# Mutations in a nanobody designed against a Bacillus MinD family ATPase domain protein

The target is a MinD family ATPase domain protein from Bacillus.

Target sequence: MGGFQLEDDIVGYFKQVERYDYIIIDLDKKFFYMEVVQLKTNITSLKISLNLDKDETIIAGNVKQYDPSRLESLIQSFKHTAQTCLEHNLRSPEELFTFWKGN

Starting nanobody, numbered sequentially: EVQLVESGGGLVQPGGSLRLSCAASGFDSIKYNAIGWVRRAPGKGEELVAYIFVVVGSTDYADSVKGRFTISADISKNTAYLQMNSLRVEDTAVYYCAKVVDIDGLLFDHWGQGTLVTVSS

The two are predicted to dock like this:
Amino acid sequence: MGGFQLEDDIVGYFKQVERYDYIIIDLDKKFFYMEVVQLKTNITSLKISLNLDKDETIIAGNVKQYDPSRLESLIQSFKHTAQTCLEHNLRSPEELFTFWKGN
Amino acid sequence: EVQLVESGGGLVQPGGSLRLSCAASGFDSIKYNAIGWVRRAPGKGEELVAYIFVVVGSTDYADSVKGRFTISADISKNTAYLQMNSLRVEDTAVYYCAKVVDIDGLLFDHWGQGTLVTVSS
Repeated sequence: MGGFQLEDDIVGYFKQVERYDYIIIDLDKKFFYMEVVQLKTNITSLKISLNLDKDETIIAGNVKQYDPSRLESLIQSFKHTAQTCLEHNLRSPEELFTFWKGN
Repeated sequence: EVQLVESGGGLVQPGGSLRLSCAASGFDSIKYNAIGWVRRAPGKGEELVAYIFVVVGSTDYADSVKGRFTISADISKNTAYLQMNSLRVEDTAVYYCAKVVDIDGLLFDHWGQGTLVTVSS
């Protein structure tokens, strides 16, 4: 259960290359954990946690394989997702996925 | 007021085993943290040996120790562990546990005092 990252590899089309697995959503601790999984290999390429109360981001994995601007965009997207969970009381990855389907 | 206290170091022969412990205090739980083991050998820089994202049990290891070392955590005891098997002379170092902030940048905001592991015949 999670999000997807798309990449344009043909004129006018996007090809999905990565899956975002949102694994922990803990609204009480404002703590969130996700993994980025490469669809071709099924290998986890990034592990990211957010603690919004402490303004802490922990990142590990194949970080150097990512363009710095792409990595920053991923982190900001995850922070936005975490804020969405707080705003809408989404307490699990399943609730997040259901929320996205209806919006 | 976060404190990390390592224990379990000592003198061991090549091929032997040791289990290091990292007892955490001064925060509610290691569950929401990443804990790493870093070693410093004489005349060498720091090497991240292993880390664990405790909440999910996700781990990774330095190539030099894969298959020999296992990192784990016991949330109920607020303690992380490093099981070291098939020890070699080159594993001789002071081992520190640390609370991870940025693995890629080797940035840790709390360190233990270290525990010495000596591997010699």

All structures and binding outcomes here are computed predictions, not measurements.

## V55Q + K99F

Binder V55 rests against target I24 and F31, while binder K99 forms a salt bridge with target E56. Predicted affinity decreases, and no reliable pose emerges. Placing a polar amide on a hydrophobic patch and removing a charge pair may both contribute.

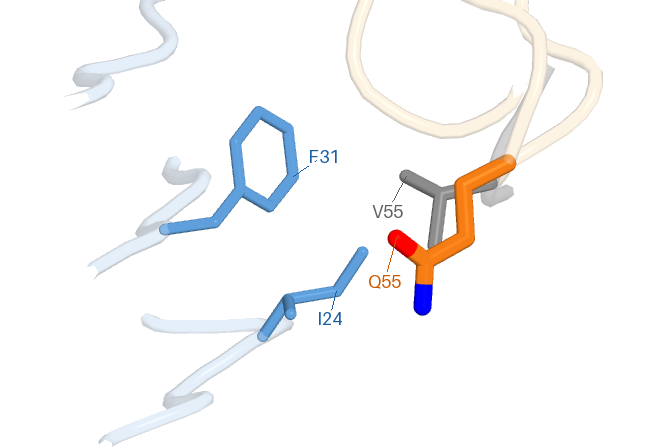
V55Q beside target I24 and F31, with the old side chain gray, the new one orange and target residues blue. Each close-up shows one of several predicted models, with close polar atoms joined by dashes; a bond that most other predictions lack is treated as absent in the text.

## D28T + L106G

Neither original residue contacts the target consistently. Predicted affinity is essentially unchanged, so the starting design is retained. T28 only grazes target K54 and G106 makes no stable contact, suggesting that both positions are peripheral.

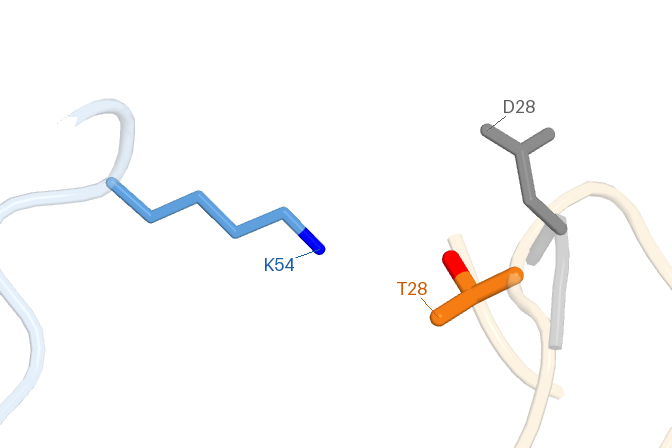
D28T near target K54, with the old binder superposed on the new pose.

## Y32F + D109K

Binder Y32 hydrogen-bonds to target D26 and lies against K29 and F31; binder D109 sits near the like-charged target E56. The variant is inferior by the score and cannot be placed confidently. Losing the tyrosine hydroxyl may outweigh any relief of charge repulsion.

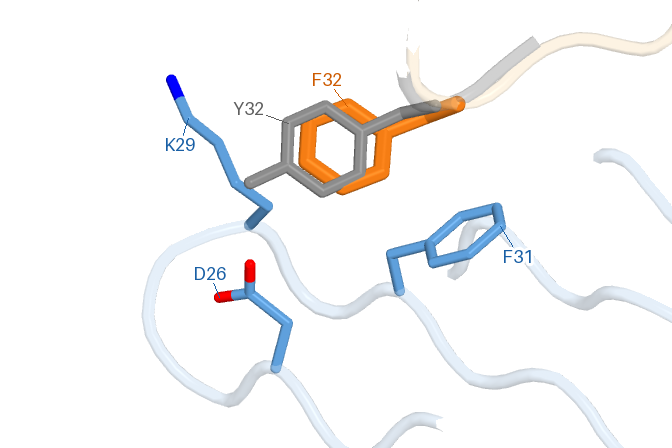
Y32F with target D26, K29 and F31.

## D28Q + S58Q

Binder D28 has no consistent partner, whereas S58 touches and hydrogen-bonds to target K47. By the model, this variant is far less likely to bind. Its pose is uncertain, but glutamine may be too long to reproduce the serine's bond.

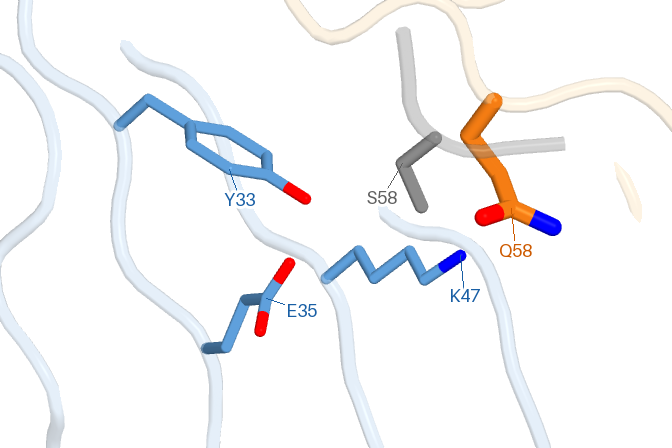
S58Q with target Y33, E35 and K47.

## V55I + V101T

Binder V55 contacts target I24 and F31, and binder V101 skims target T57, I58 and I59. Predicted affinity increases, and both mutations are carried forward. I55 keeps the same partners, T101 brushes target T57 and I58, and binder D109 is no longer close to target E56. Isoleucine may fill the hydrophobic patch better, although its effect is not isolated.

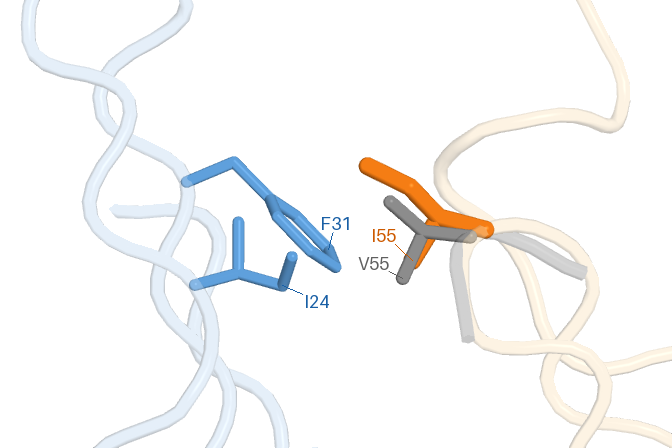
V55I with target I24 and F31.

## N33D + F53Y

Binder N33 lightly touches target E56, while binder F53 sits among target Y33, K47, S49, I58 and A60. The pair is predicted to destabilize the complex greatly. D33 brings a negative charge near target E56. Y53 hydrogen-bonds to the backbone of target K47 and I58 but loses A60. Repulsion and the cost of burying a hydroxyl could outweigh the new bonds.

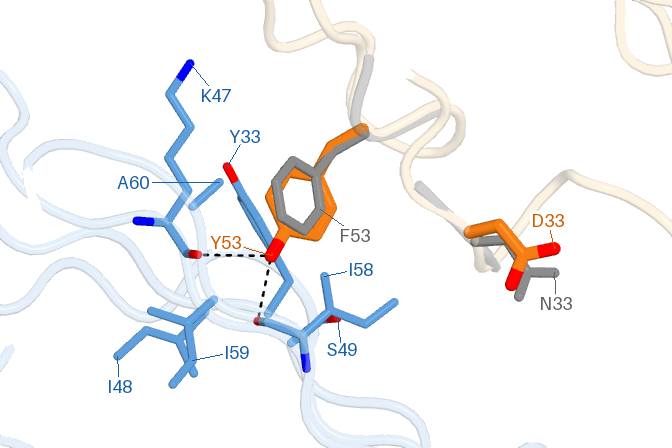
F53Y and N33D, with target residues including Y33, K47, I58 and A60.

## Y32L + F53L

Leucine replaces two binder aromatics: Y32, which meets target D26, K29 and F31, and F53, which occupies the patch around target Y33 and I58. Predicted affinity decreases sharply, and the model finds no dependable pose. Leucine probably cannot cover these surfaces as the rings do, and it offers no hydroxyl to target D26.

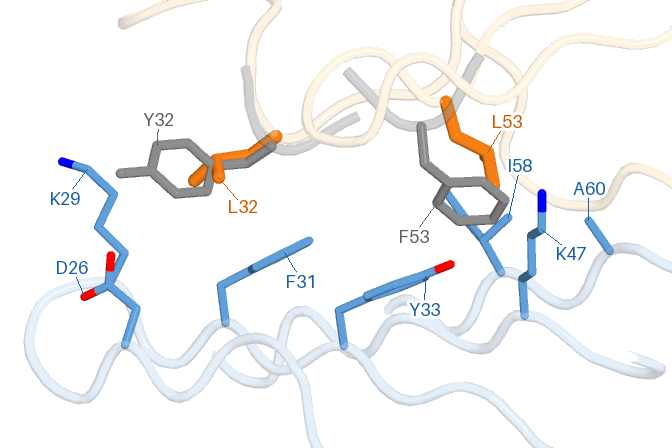
F53L and Y32L, with target residues including D26, F31, Y33 and I58.

## F53Q + I55V

Binder F53, seated against target Y33, I58 and their neighbors, becomes polar, while position 55 returns to valine beside target I24 and F31. The variant is far inferior by the score, with an unresolved pose. Because the starting design accommodates V55, loss of the ring is the likelier cause.

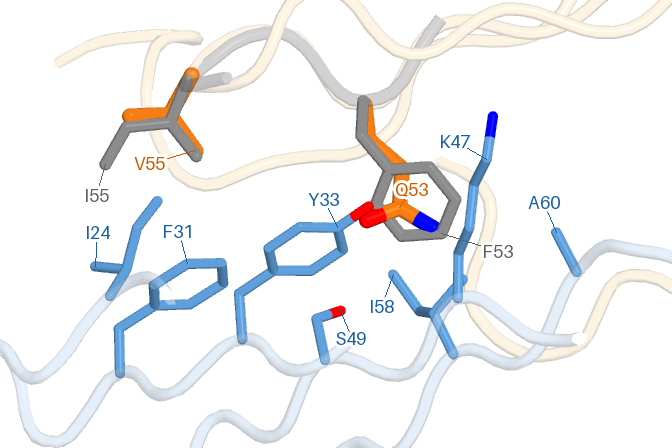
F53Q and I55V, with target residues including I24, F31, Y33 and I58.

## V100A + D104A

In the binder's CDR3, V100 grazes target I58 and D104 has no stable contact in the best design so far. The mutations are predicted to stabilize the complex, and both are kept.

A100 lightly touches target E56 and I58, and A104 rests on target V63. Binder I103 and A104 both gain backbone hydrogen bonds to the backbone of target I59. Binder I103 also reaches target I58, and binder Y51 hydrogen-bonds to target K47. The smaller, uncharged side chains may let CDR3 settle along the target strand.

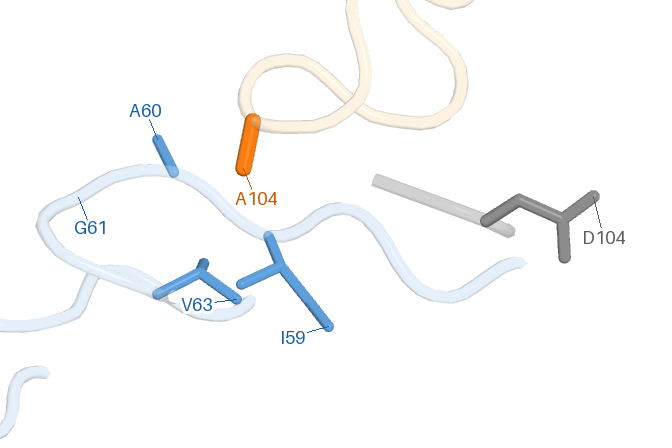
D104A with target I59, A60, G61 and V63, the old binder superposed on the new pose.

## V56K + A104T

Binder V56 lies against target I24 and Y33; binder A104 pairs with the target I59 backbone and touches V63. Binding becomes much less likely, by the model, and no pose is convincing. Lysine may bury a charge on a hydrophobic surface, while branched threonine may crowd the backbone pairing.

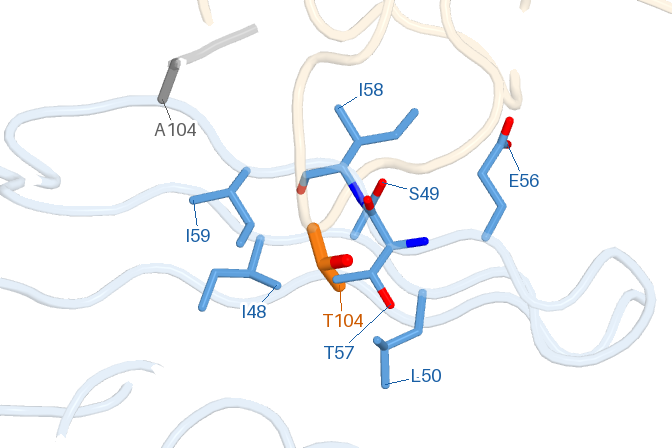
A104T superposed on the earlier pose, with target residues including T57, I58 and I59.

## I55Y + T101Y

Binder I55 covers target I24 and F31, and binder T101 skims target E56, T57 and I58. Predicted affinity decreases. Y55 retains its hydrophobic partners and hydrogen-bonds to target D26, but binder Y32 loses its own bond to that residue. Y101 makes only light contact. The larger ring at 55 may simply displace an existing interaction.

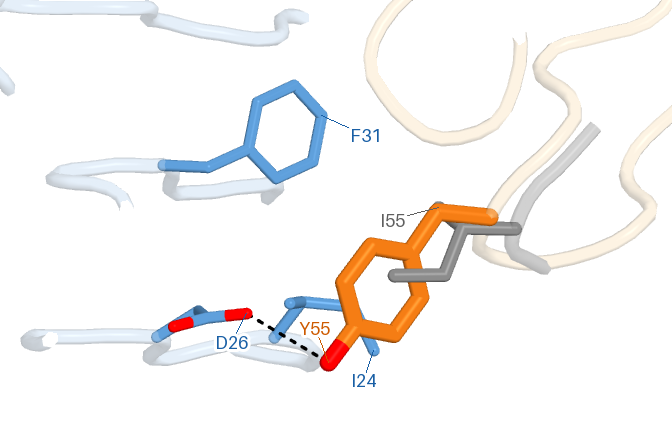
I55Y with target I24, D26 and F31.

## F53L + S58H

Both binder residues meet target K47, F53 as part of its broad packing site and S58 through a hydrogen bond. By the score, the variant is far inferior. The nanobody adopts a different pose, with L53 on target Q76, S77 and H80, and H58 on target Q76. The move suggests that the altered CDR2 fits the original site poorly.

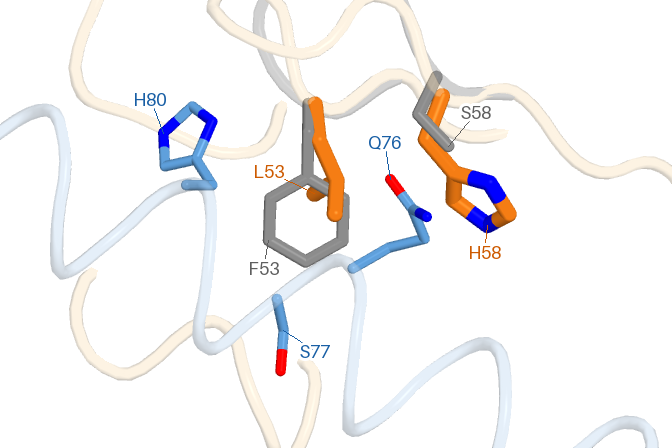
F53L and S58H with target Q76, S77 and H80, the old binder superposed on the new pose.

## N33S + L106G

Binder N33 brushes target E56, and binder L106 has no regular partner. The variant is more likely to bind, by the model, and becomes the best design so far. Neither new residue contacts the target consistently, so contacts do not explain the gain. L106G brings no clear change when paired with D28T, which hints at N33S, but the backgrounds differ.

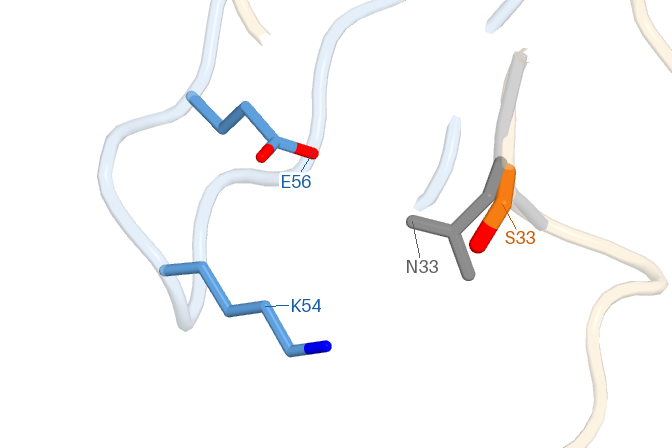
N33S with target K54 and E56.

## F53L + A104D

Binder F53 spans target Y33, K47, S49, I58 and A60, while binder A104 engages target I59 and V63. A large decrease in predicted affinity follows. L53 retains only target K47, and D104 keeps target V63 but loses the backbone bond. Binder Y51 and T59 lose their bonds to target K47, and binder V56 leaves target I24. Both CDR2 and CDR3 appear to loosen.

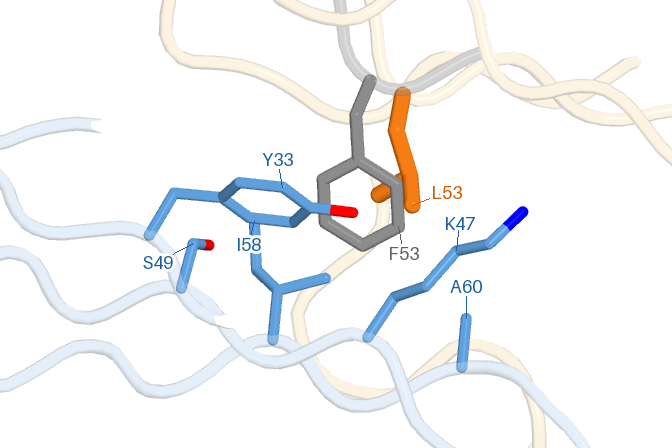
F53L with target Y33, K47, S49, I58 and A60.

## T101D + A104M

Binder T101 lies lightly along target E56 to I58, and binder A104 meets target I59 and V63. These mutations are predicted to destabilize the complex severely. D101 sits near target E56, which loses its salt bridge to binder K99. M104 presses on target I59, but the backbone pairing disappears, as does the bond from binder Y51 to target K47. Repulsion and added bulk are both plausible causes.

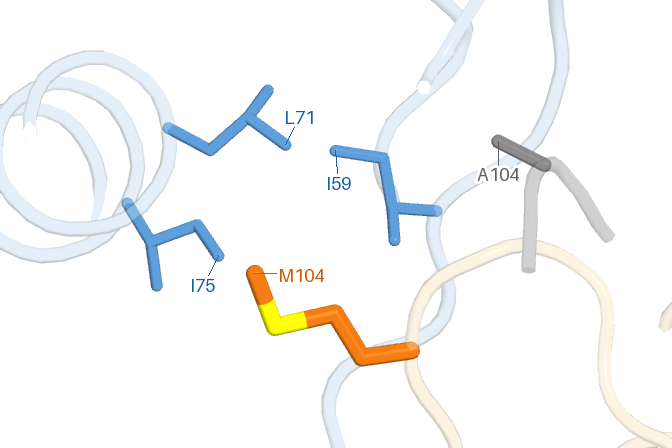
A104M with target I59, L71 and I75, the old binder superposed on the new pose.

## A34M + T101S

Binder A34 rests on target I58, and binder T101 grazes the same strand. Predicted affinity decreases steeply. M34 still touches target I58, S101 remains marginal, and binder A100 and D102 gain contacts along the strand. However, binder I103 and A104 lose their bonds to target I59, and I103 leaves target A60. Methionine may push CDR3 out of register.

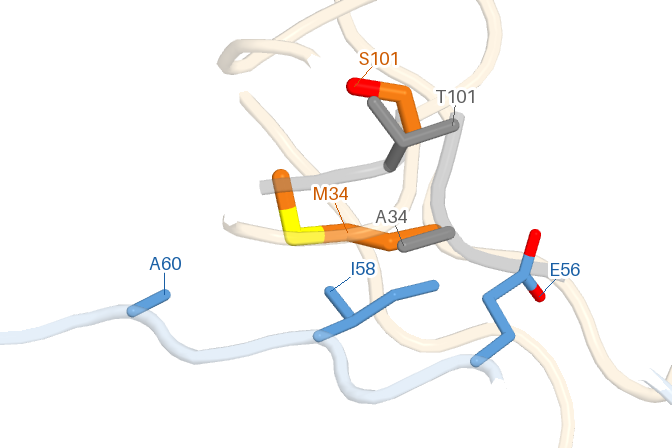
T101S and A34M with target E56, I58 and A60.

## S58W + A104M

Binder S58 hydrogen-bonds to target K47, and binder A104 to the target I59 backbone. The model rates this variant far less likely to bind and gives no trustworthy pose. Large side chains probably obstruct close approach at one or both sites.

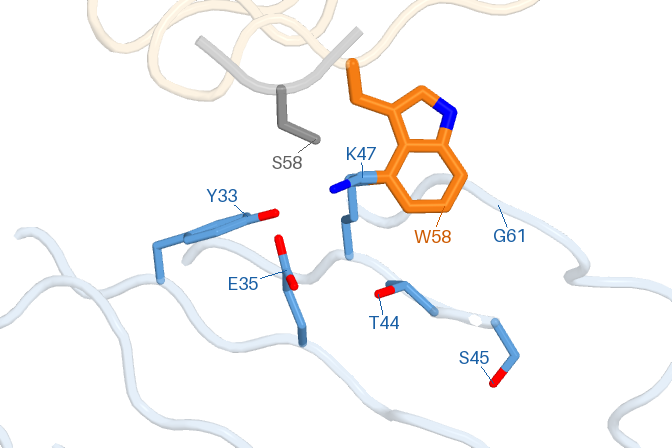
S58W with target residues including Y33, E35 and K47.

## F53L + I103V

Binder F53 and I103 share target I58 and A60 among their partners, and I103 also pairs with target I59. The result is far inferior by the score. V103 keeps the backbone bond and target A60, while L53 touches only target K47 and A60, so neither reaches target I58. Binder Y32 and Y51 lose their hydrogen bonds, and binder V56 leaves target I24. The smaller residues likely underfill the center of the interface.

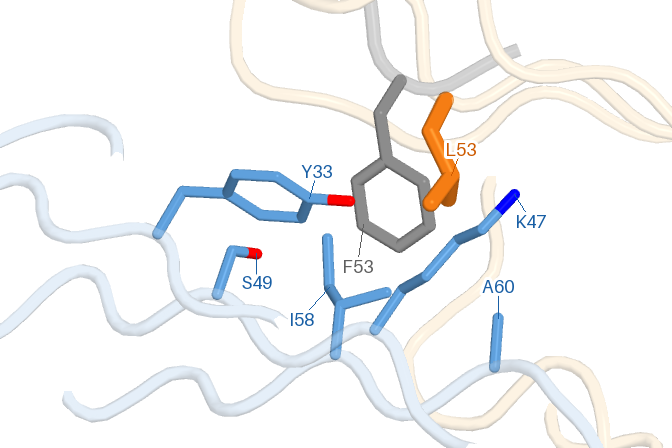
F53L amid target Y33, K47, S49, I58 and A60.

## Final design and what the predictions favor

The overall best design carries N33S + V55I + V100A + V101T + D104A + L106G. It is far superior to the start by the score, and its interface is predicted with confidence.

Final sequence: EVQLVESGGGLVQPGGSLRLSCAASGFDSIKYSAIGWVRRAPGKGEELVAYIFVIVGSTDYADSVKGRFTISADISKNTAYLQMNSLRVEDTAVYYCAKATDIAGGLFDHWGQGTLVTVSS

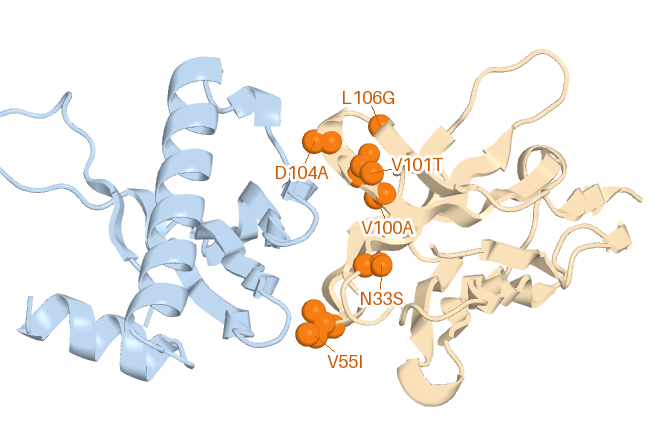
The final complex, with the target pale blue, the binder pale orange and side chains that differ from the start as orange spheres.

The predictions favor a binder that covers the hydrophobic face of the target's strands. Phenylalanine at binder position 53 appears central: every variant replacing it fares far worse, although each carries a second mutation. Around it, the model favors aliphatic I55 and V56 over target I24, F31 and Y33, and a small A34 together with I103 against target I58. Alanine at binder position 104 suits backbone pairing between CDR3 and target I59.

The favored polar contacts join binder Y32 to target D26, binder K99 to target E56, and binder Y51, S58 and the T59 backbone to target K47.

The predictions argue against polar or charged residues on the hydrophobic patch, bulk at binder positions 34, 58 and 104, and acids at binder positions 33 and 101 near target E56, although binder D109 is tolerated nearby. New contacts tend not to help when they displace the existing packing or backbone pairing.